Researcher: A loop glutamate stands out at this site on 50S ribosomal protein L7ae, from unclassified Eubacteriales: the starting nanobody reaches it with CDR1, CDR2 and CDR3 alike.

The target sequence is MLENKIYSMLSLCQRAGKLCSGSFTCEKAIKNGKCKVLIIAEDVTGNTKPDFENMCKYYKVPMYTFSSKEKLGKYIGKSERAVVGIMDNNFATKIEGMLKQV

The starting nanobody is QVQLVESGGGLVQAGGSLRLACIASGRTSSIGLMAWFRQAPGKEREFVAAIGWNTDLSYYGESVKGRFTISRDNAKNTVYLQMNRLKPEDTAVYFCAARLRNRAVTSGGSLEYFWGQGTQVTVSS

Co-folded model of the target and the binder:
Amino acid sequence: MLENKIYSMLSLCQRAGKLCSGSFTCEKAIKNGKCKVLIIAEDVTGNTKPDFENMCKYYKVPMYTFSSKEKLGKYIGKSERAVVGIMDNNFATKIEGMLKQV
Amino acid sequence: QVQLVESGGGLVQAGGSLRLACIASGRTSSIGLMAWFRQAPGKEREFVAAIGWNTDLSYYGESVKGRFTISRDNAKNTVYLQMNRLKPEDTAVYFCAARLRNRAVTSGGSLEYFWGQGTQVTVSS
């Protein structure tokens, strides 16, 4: 399943120290150029999604939606996470390729 | 470019069941995910459930886990929400939503949902 491959890559990215998670941390990574791809959960409501969409447009960071807050947290060993950011070009290229298919 | 029409809402007693349907039309081959949201009076819109159009993964809001089931019939371009053991707190307008397959926002993609008009569900005690 393609989804399981994405989750596996996110887990590897986290273990390699190349993934950030949570709104505050991801915002910092976007603004300082460290975030290469941003992923937001499908079940996020309120202003978080448009706020990150505007931020990613301004700082030219590709942004995608995928998964749920619960599952994003689970596969990186954390509590619920609305957003995760990929901070490595090699991980970003592979994960982005899969994200375009869902 | 995607049109969504909900049906199946109505009045039901607590403990009862309803099944909502959402029929998609237009550029349905471009859909990546279908979802249900709800909005009760005076509250913010709340995520209920989502299902991938080309995957079998589904996601549920915490308040409905174990009681609601989302499913799809791609041949009919339809998504269903089976709502069991309904509570008065489930009273809301239920909206069907769709998003297109992912494309980066920086490449002209959009994370916005296309929305149906909503169907009222009222659960009496």

Modeller: That is target E42, which forms a salt bridge with binder R99. Numbering is sequential along each chain, with no antibody scheme. All structures and substitution effects here are inferred from computed predictions rather than measured.

Researcher: In the first round, is the binder's A104→S/Y113→F variant an upgrade or a downgrade for binding?

Modeller: A predicted upgrade, and it becomes the current lead. In CDR3, S104 still rests against target P62 and Y64, and its hydroxyl adds a hydrogen bond to the M63 backbone. F113 gives up the tyrosine's hydrogen bonds to target E42. The serine's bond may outweigh that loss, but neither substitution is isolated.

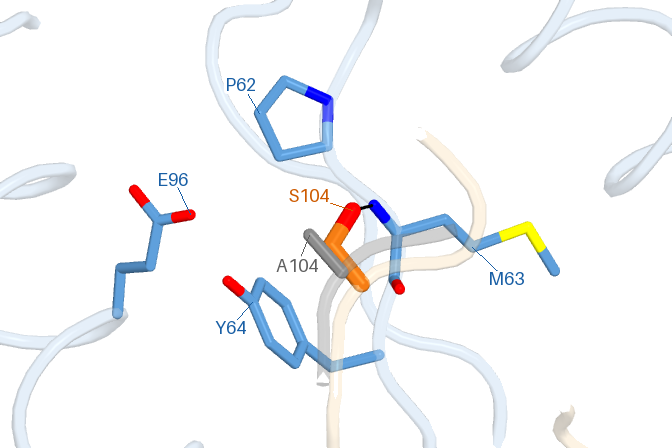
A104→S beside target P62, M63 and Y64, with the old side chain gray, the new one orange and target residues blue. Throughout, dashed lines are the polar contacts of just the one model drawn; a bond that most other predictions lack is treated as absent in the text.

Researcher: Would R103→L bind better or worse than the current lead?

Modeller: Worse, in the prediction. Either side chain at this CDR3 position only grazes target M63 and Y64. The cost may be indirect, since binder N102 loses its hydrogen bonds to target V102, and binder D56 leaves target M1.

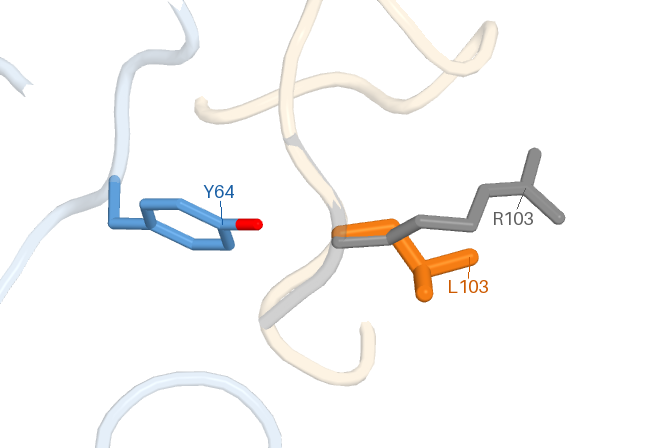
R103→L beside target Y64.

Researcher: Is binding lower or higher after L111→I/E112→Y?

Modeller: Predicted binding is higher, and both CDR3 substitutions are kept. I111 sits against target K49, M63 and T65, dropping leucine's contacts with E53 and Y64. Binder E112 puts a negative charge near target E53, whereas Y112 packs against that glutamate and hydrogen-bonds to it. Relieving repulsion plausibly helps, though the pair shares the credit.

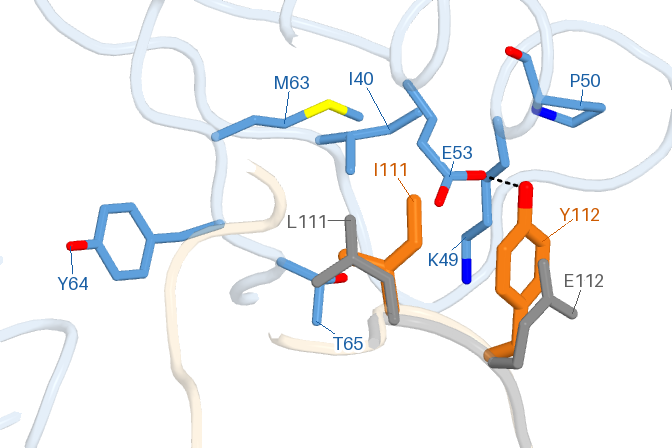
L111→I/E112→Y with target K49, E53, M63 and T65.

Researcher: Is Y112→R an upgrade or a downgrade?

Modeller: A computed downgrade. Arginine forms a salt bridge with target E53 in place of tyrosine's packing and hydrogen bond. A ring with a hydroxyl seems to suit this spot better than a flexible, oppositely charged chain.

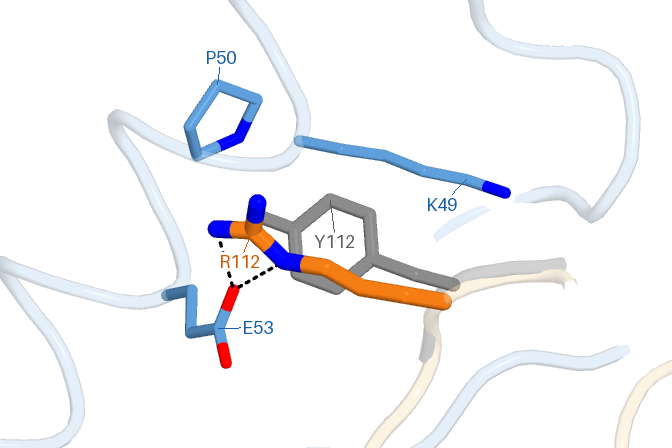
Y112→R near target K49, P50 and E53.

Researcher: Would Y59→L, in CDR2, bind better or worse?

Modeller: Better, as modelled, so it joins the current lead. Leucine loses the hydrogen bond to the target's S67 backbone, but keeps contact with S67, S68 and K71 and adds E42. It may fit more comfortably against the carbon portions of these polar residues.

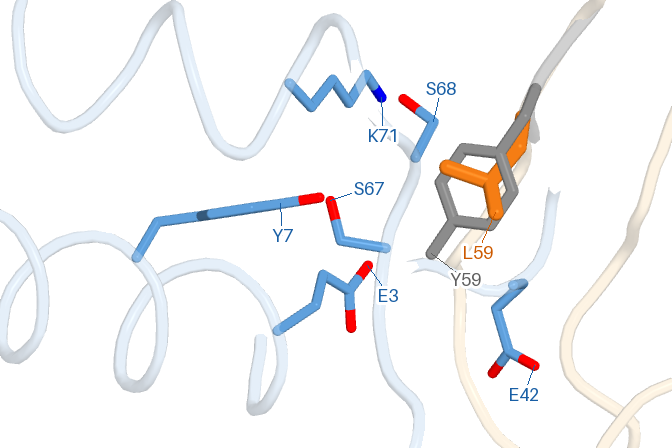
Y59→L among target E42, S67, S68 and K71.

Researcher: Does S58→G make binding lower or higher?

Modeller: Neither; predicted binding is essentially the same, and S58 stays. This CDR2 residue hydrogen-bonds to target K71 through its own backbone, which glycine does too.

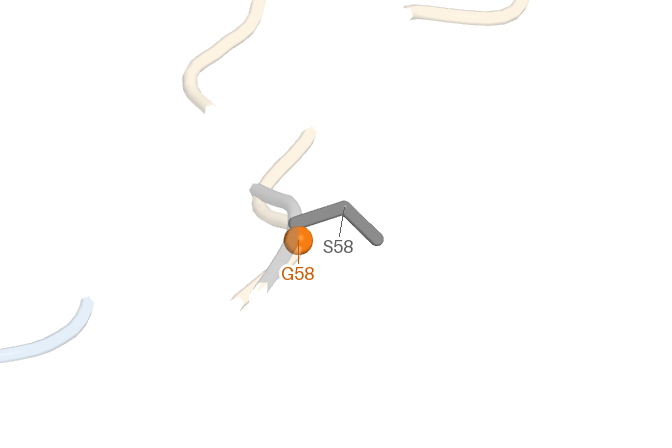
S58→G, with no target residue near enough to draw.

Researcher: Is S104→A/I111→F an upgrade or a downgrade?

Modeller: A large predicted downgrade. Alanine loses the hydrogen bond to the target's M63 backbone. Phenylalanine reaches further, adding target I40, E53 and Y64, but binder Y112 loses its bond to target E53 and its contact with P50. The bulky ring may unsettle its neighbour, although the missing hydroxyl could also matter.

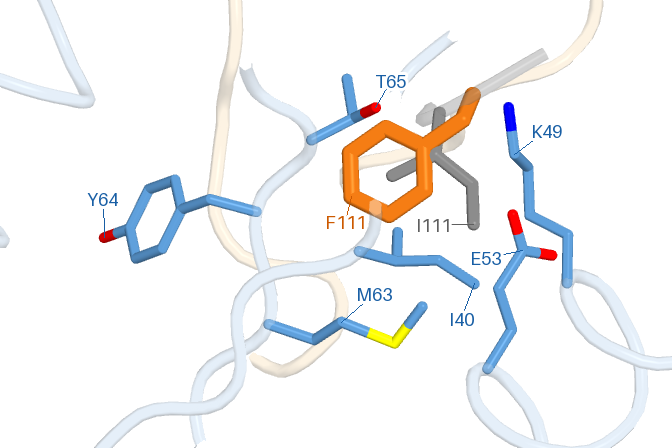
I111→F among target I40, K49, E53, M63, Y64 and T65.

Researcher: Would I111→L/Y112→A bind better or worse?

Modeller: It is expected to bind worse. Leucine trades target K49 for Y64. Alanine hardly reaches target E53, giving up tyrosine's hydrogen bond and its packing across K49, P50 and E53. That loss is a plausible cause, but this round cannot separate the substitutions.

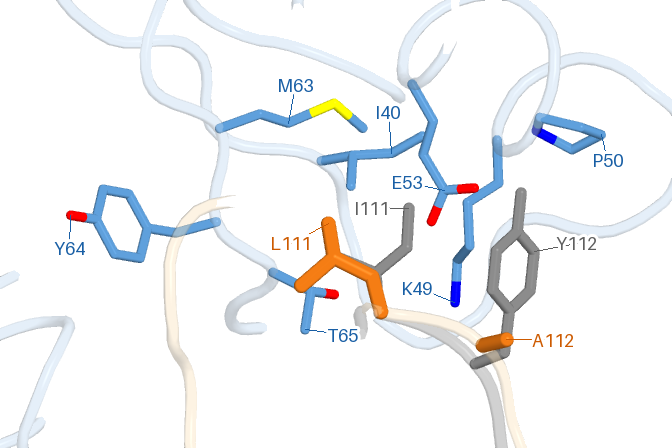
I111→L/Y112→A with target K49, P50, E53 and Y64.

Researcher: Is binding lower or higher after I111→Y?

Modeller: Far lower, by prediction. Tyrosine gains a hydrogen bond to the target's M63 backbone and contact with Y64, but leaves K49, while binder Y112 loses its hold on target P50 and E53. This single substitution supports the inference that a ring at 111 disrupts its neighbour.

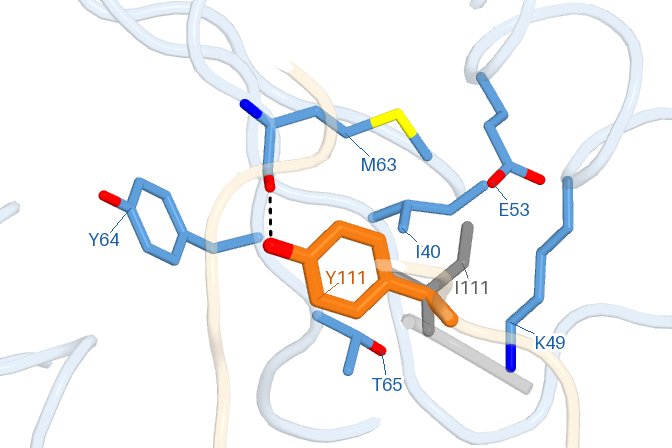
I111→Y beside target K49, E53, M63 and Y64.

Researcher: And S104→A/I111→L, upgrade or downgrade?

Modeller: A modelled downgrade. Leucine adds contacts with target E53 and Y64, but the serine's bond to target M63 disappears and binder Y112 leaves target P50. The drop is smaller than with S104→A/I111→F, suggesting that 111 tolerates leucine better than phenylalanine.

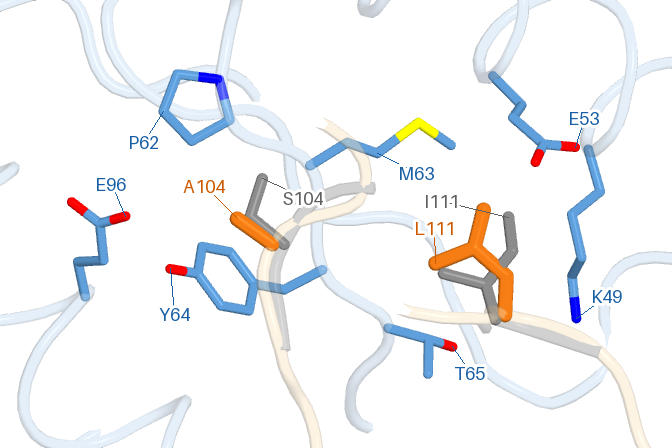
S104→A/I111→L with target E53, P62, M63 and Y64.

Researcher: Would D56→N/S58→G bind better or worse?

Modeller: Neither; the prediction is about the same, so the current lead stands. In CDR2, N56 still touches target M1, removes a negative charge near target E3 and makes a backbone hydrogen bond to it. G58 keeps the bond to target K71. Easing this repulsion brings no evident gain.

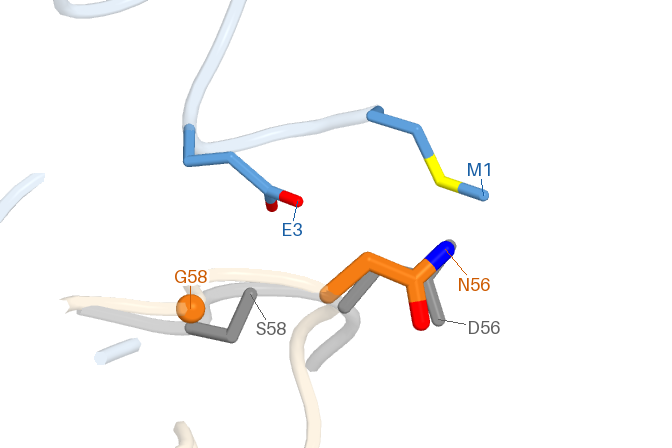
D56→N/S58→G with target M1 and E3.

Researcher: Is binding lower or higher after R101→W, in CDR3?

Modeller: Computed binding is lower. Arginine and tryptophan both merely brush target V102, so the contacts do not explain the result.

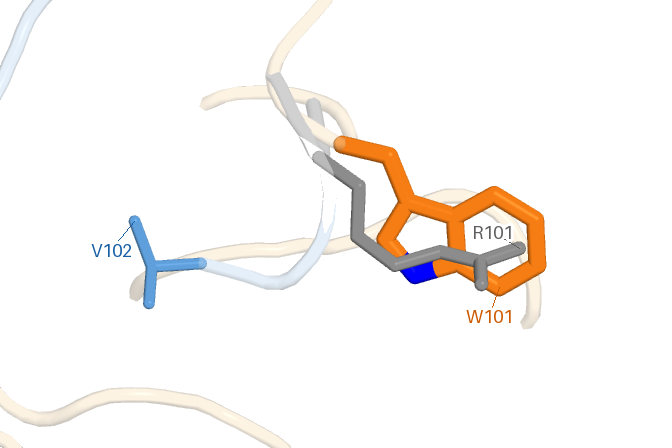
R101→W near target V102.

Researcher: Is R99→N/S104→V an upgrade or a downgrade?

Modeller: A large downgrade in the prediction. The variant cannot be placed reliably on the target, so its contacts are unknown. Asparagine lacks the charge behind R99's salt bridge to target E42, and valine lacks the hydroxyl that bonds to target M63. Either CDR3 loss could contribute.

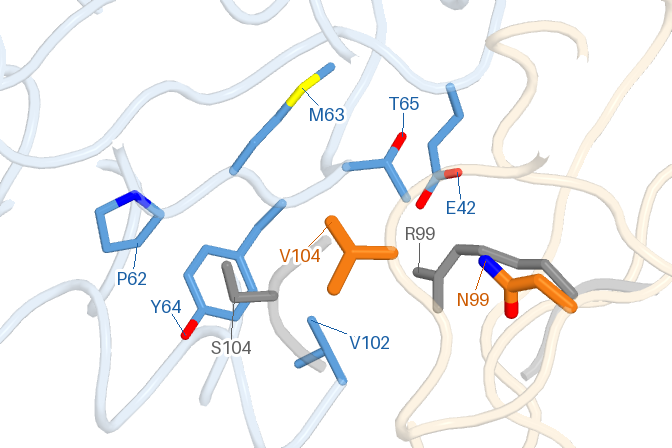
R99→N/S104→V laid onto the earlier design's pose, with target E42, P62, M63, Y64 and T65.

Researcher: Would N102→Q/S104→A bind better or worse?

Modeller: Far worse, as modelled. In CDR3, glutamine keeps asparagine's hydrogen bonds to the target backbone at T65 and V102 but loses the one at L99, while alanine loses the one at M63. These bonds may need precisely sized polar side chains, though neither substitution can be blamed alone.

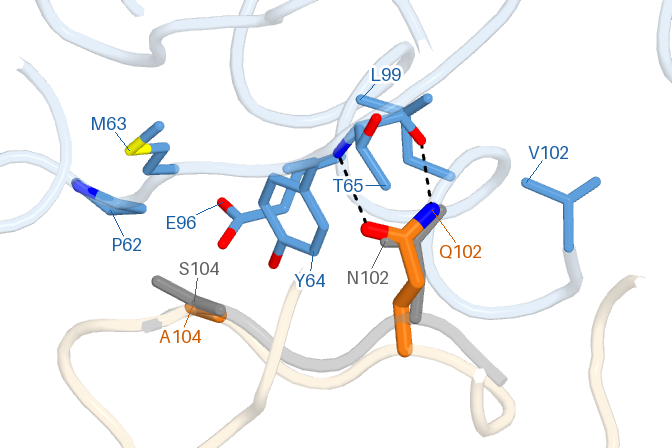
N102→Q/S104→A with target M63, T65, L99 and V102.

Researcher: Does L59→T leave binding lower or higher?

Modeller: Predicted binding is far lower. Threonine gains a hydrogen bond to target E3 and still touches K71, but loses E42, S67 and S68. Binder L33 also parts from target E42, and binder D56 from target M1. A short polar side chain apparently cannot fill the space that leucine does.

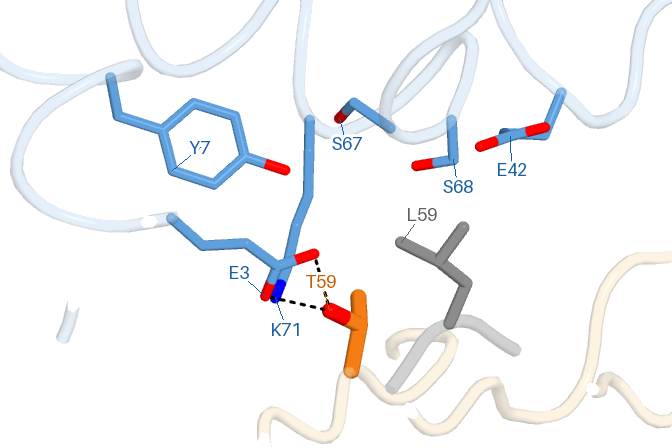
L59→T among target E3, E42, S67, S68 and K71.

Researcher: Is T55→N/N102→D an upgrade or a downgrade?

Modeller: A predicted downgrade. Position 55, in CDR2, only skims target E3 and V102 either way. D102 holds no stable contact, losing the packing against target Y64 and the bonds to T65, L99 and V102. Aspartate's side chain cannot donate hydrogen bonds to backbone carbonyls, a plausible explanation that the paired substitutions leave unproven.

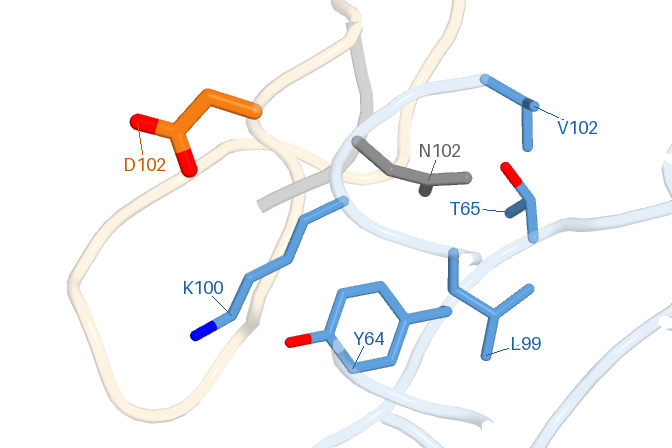
N102→D near target Y64, T65, L99 and V102.

Researcher: Which design is best overall?

Modeller: The one carrying Y59→L/A104→S/L111→I/E112→Y/Y113→F. It is predicted to bind far better than the start, with a confidently modelled interface.

Its sequence is QVQLVESGGGLVQAGGSLRLACIASGRTSSIGLMAWFRQAPGKEREFVAAIGWNTDLSLYGESVKGRFTISRDNAKNTVYLQMNRLKPEDTAVYFCAARLRNRSVTSGGSIYFFWGQGTQVTVSS

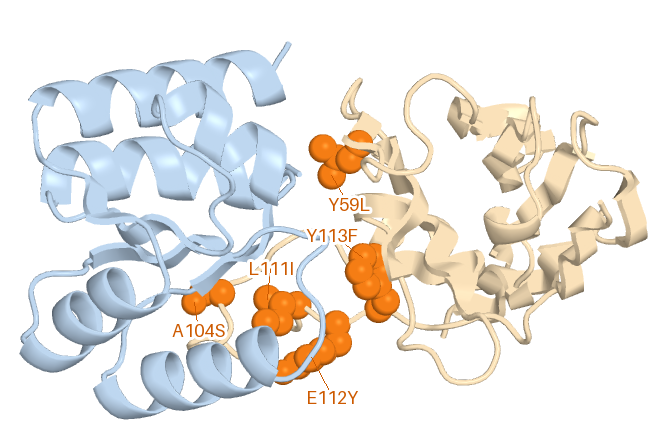
The final complex, with the target pale blue, the binder pale orange and side chains that differ from the start as orange spheres.

Researcher: What does this target want from a binder?

Modeller: The predictions favor short hydrogen-bond donors in CDR3 facing the target's backbone: binder S104 for target M63, and binder N102 for target T65 and L99. They also favor keeping binder R99 opposite target E42, though the evidence for all three comes from paired substitutions.

For packing, they favor branched aliphatic side chains, with binder L59 against target E42, S67, S68 and K71, and binder I111 against target K49, M63 and T65. Next door, binder Y112 offers target E53 both a ring and a hydroxyl.

They disfavor aromatic rings at binder position 111, threonine at 59, arginine at 112, and the hydrophobic replacements tried at 101 and 103. A new hydrogen bond or salt bridge tends not to raise predicted binding when it costs the packing around it.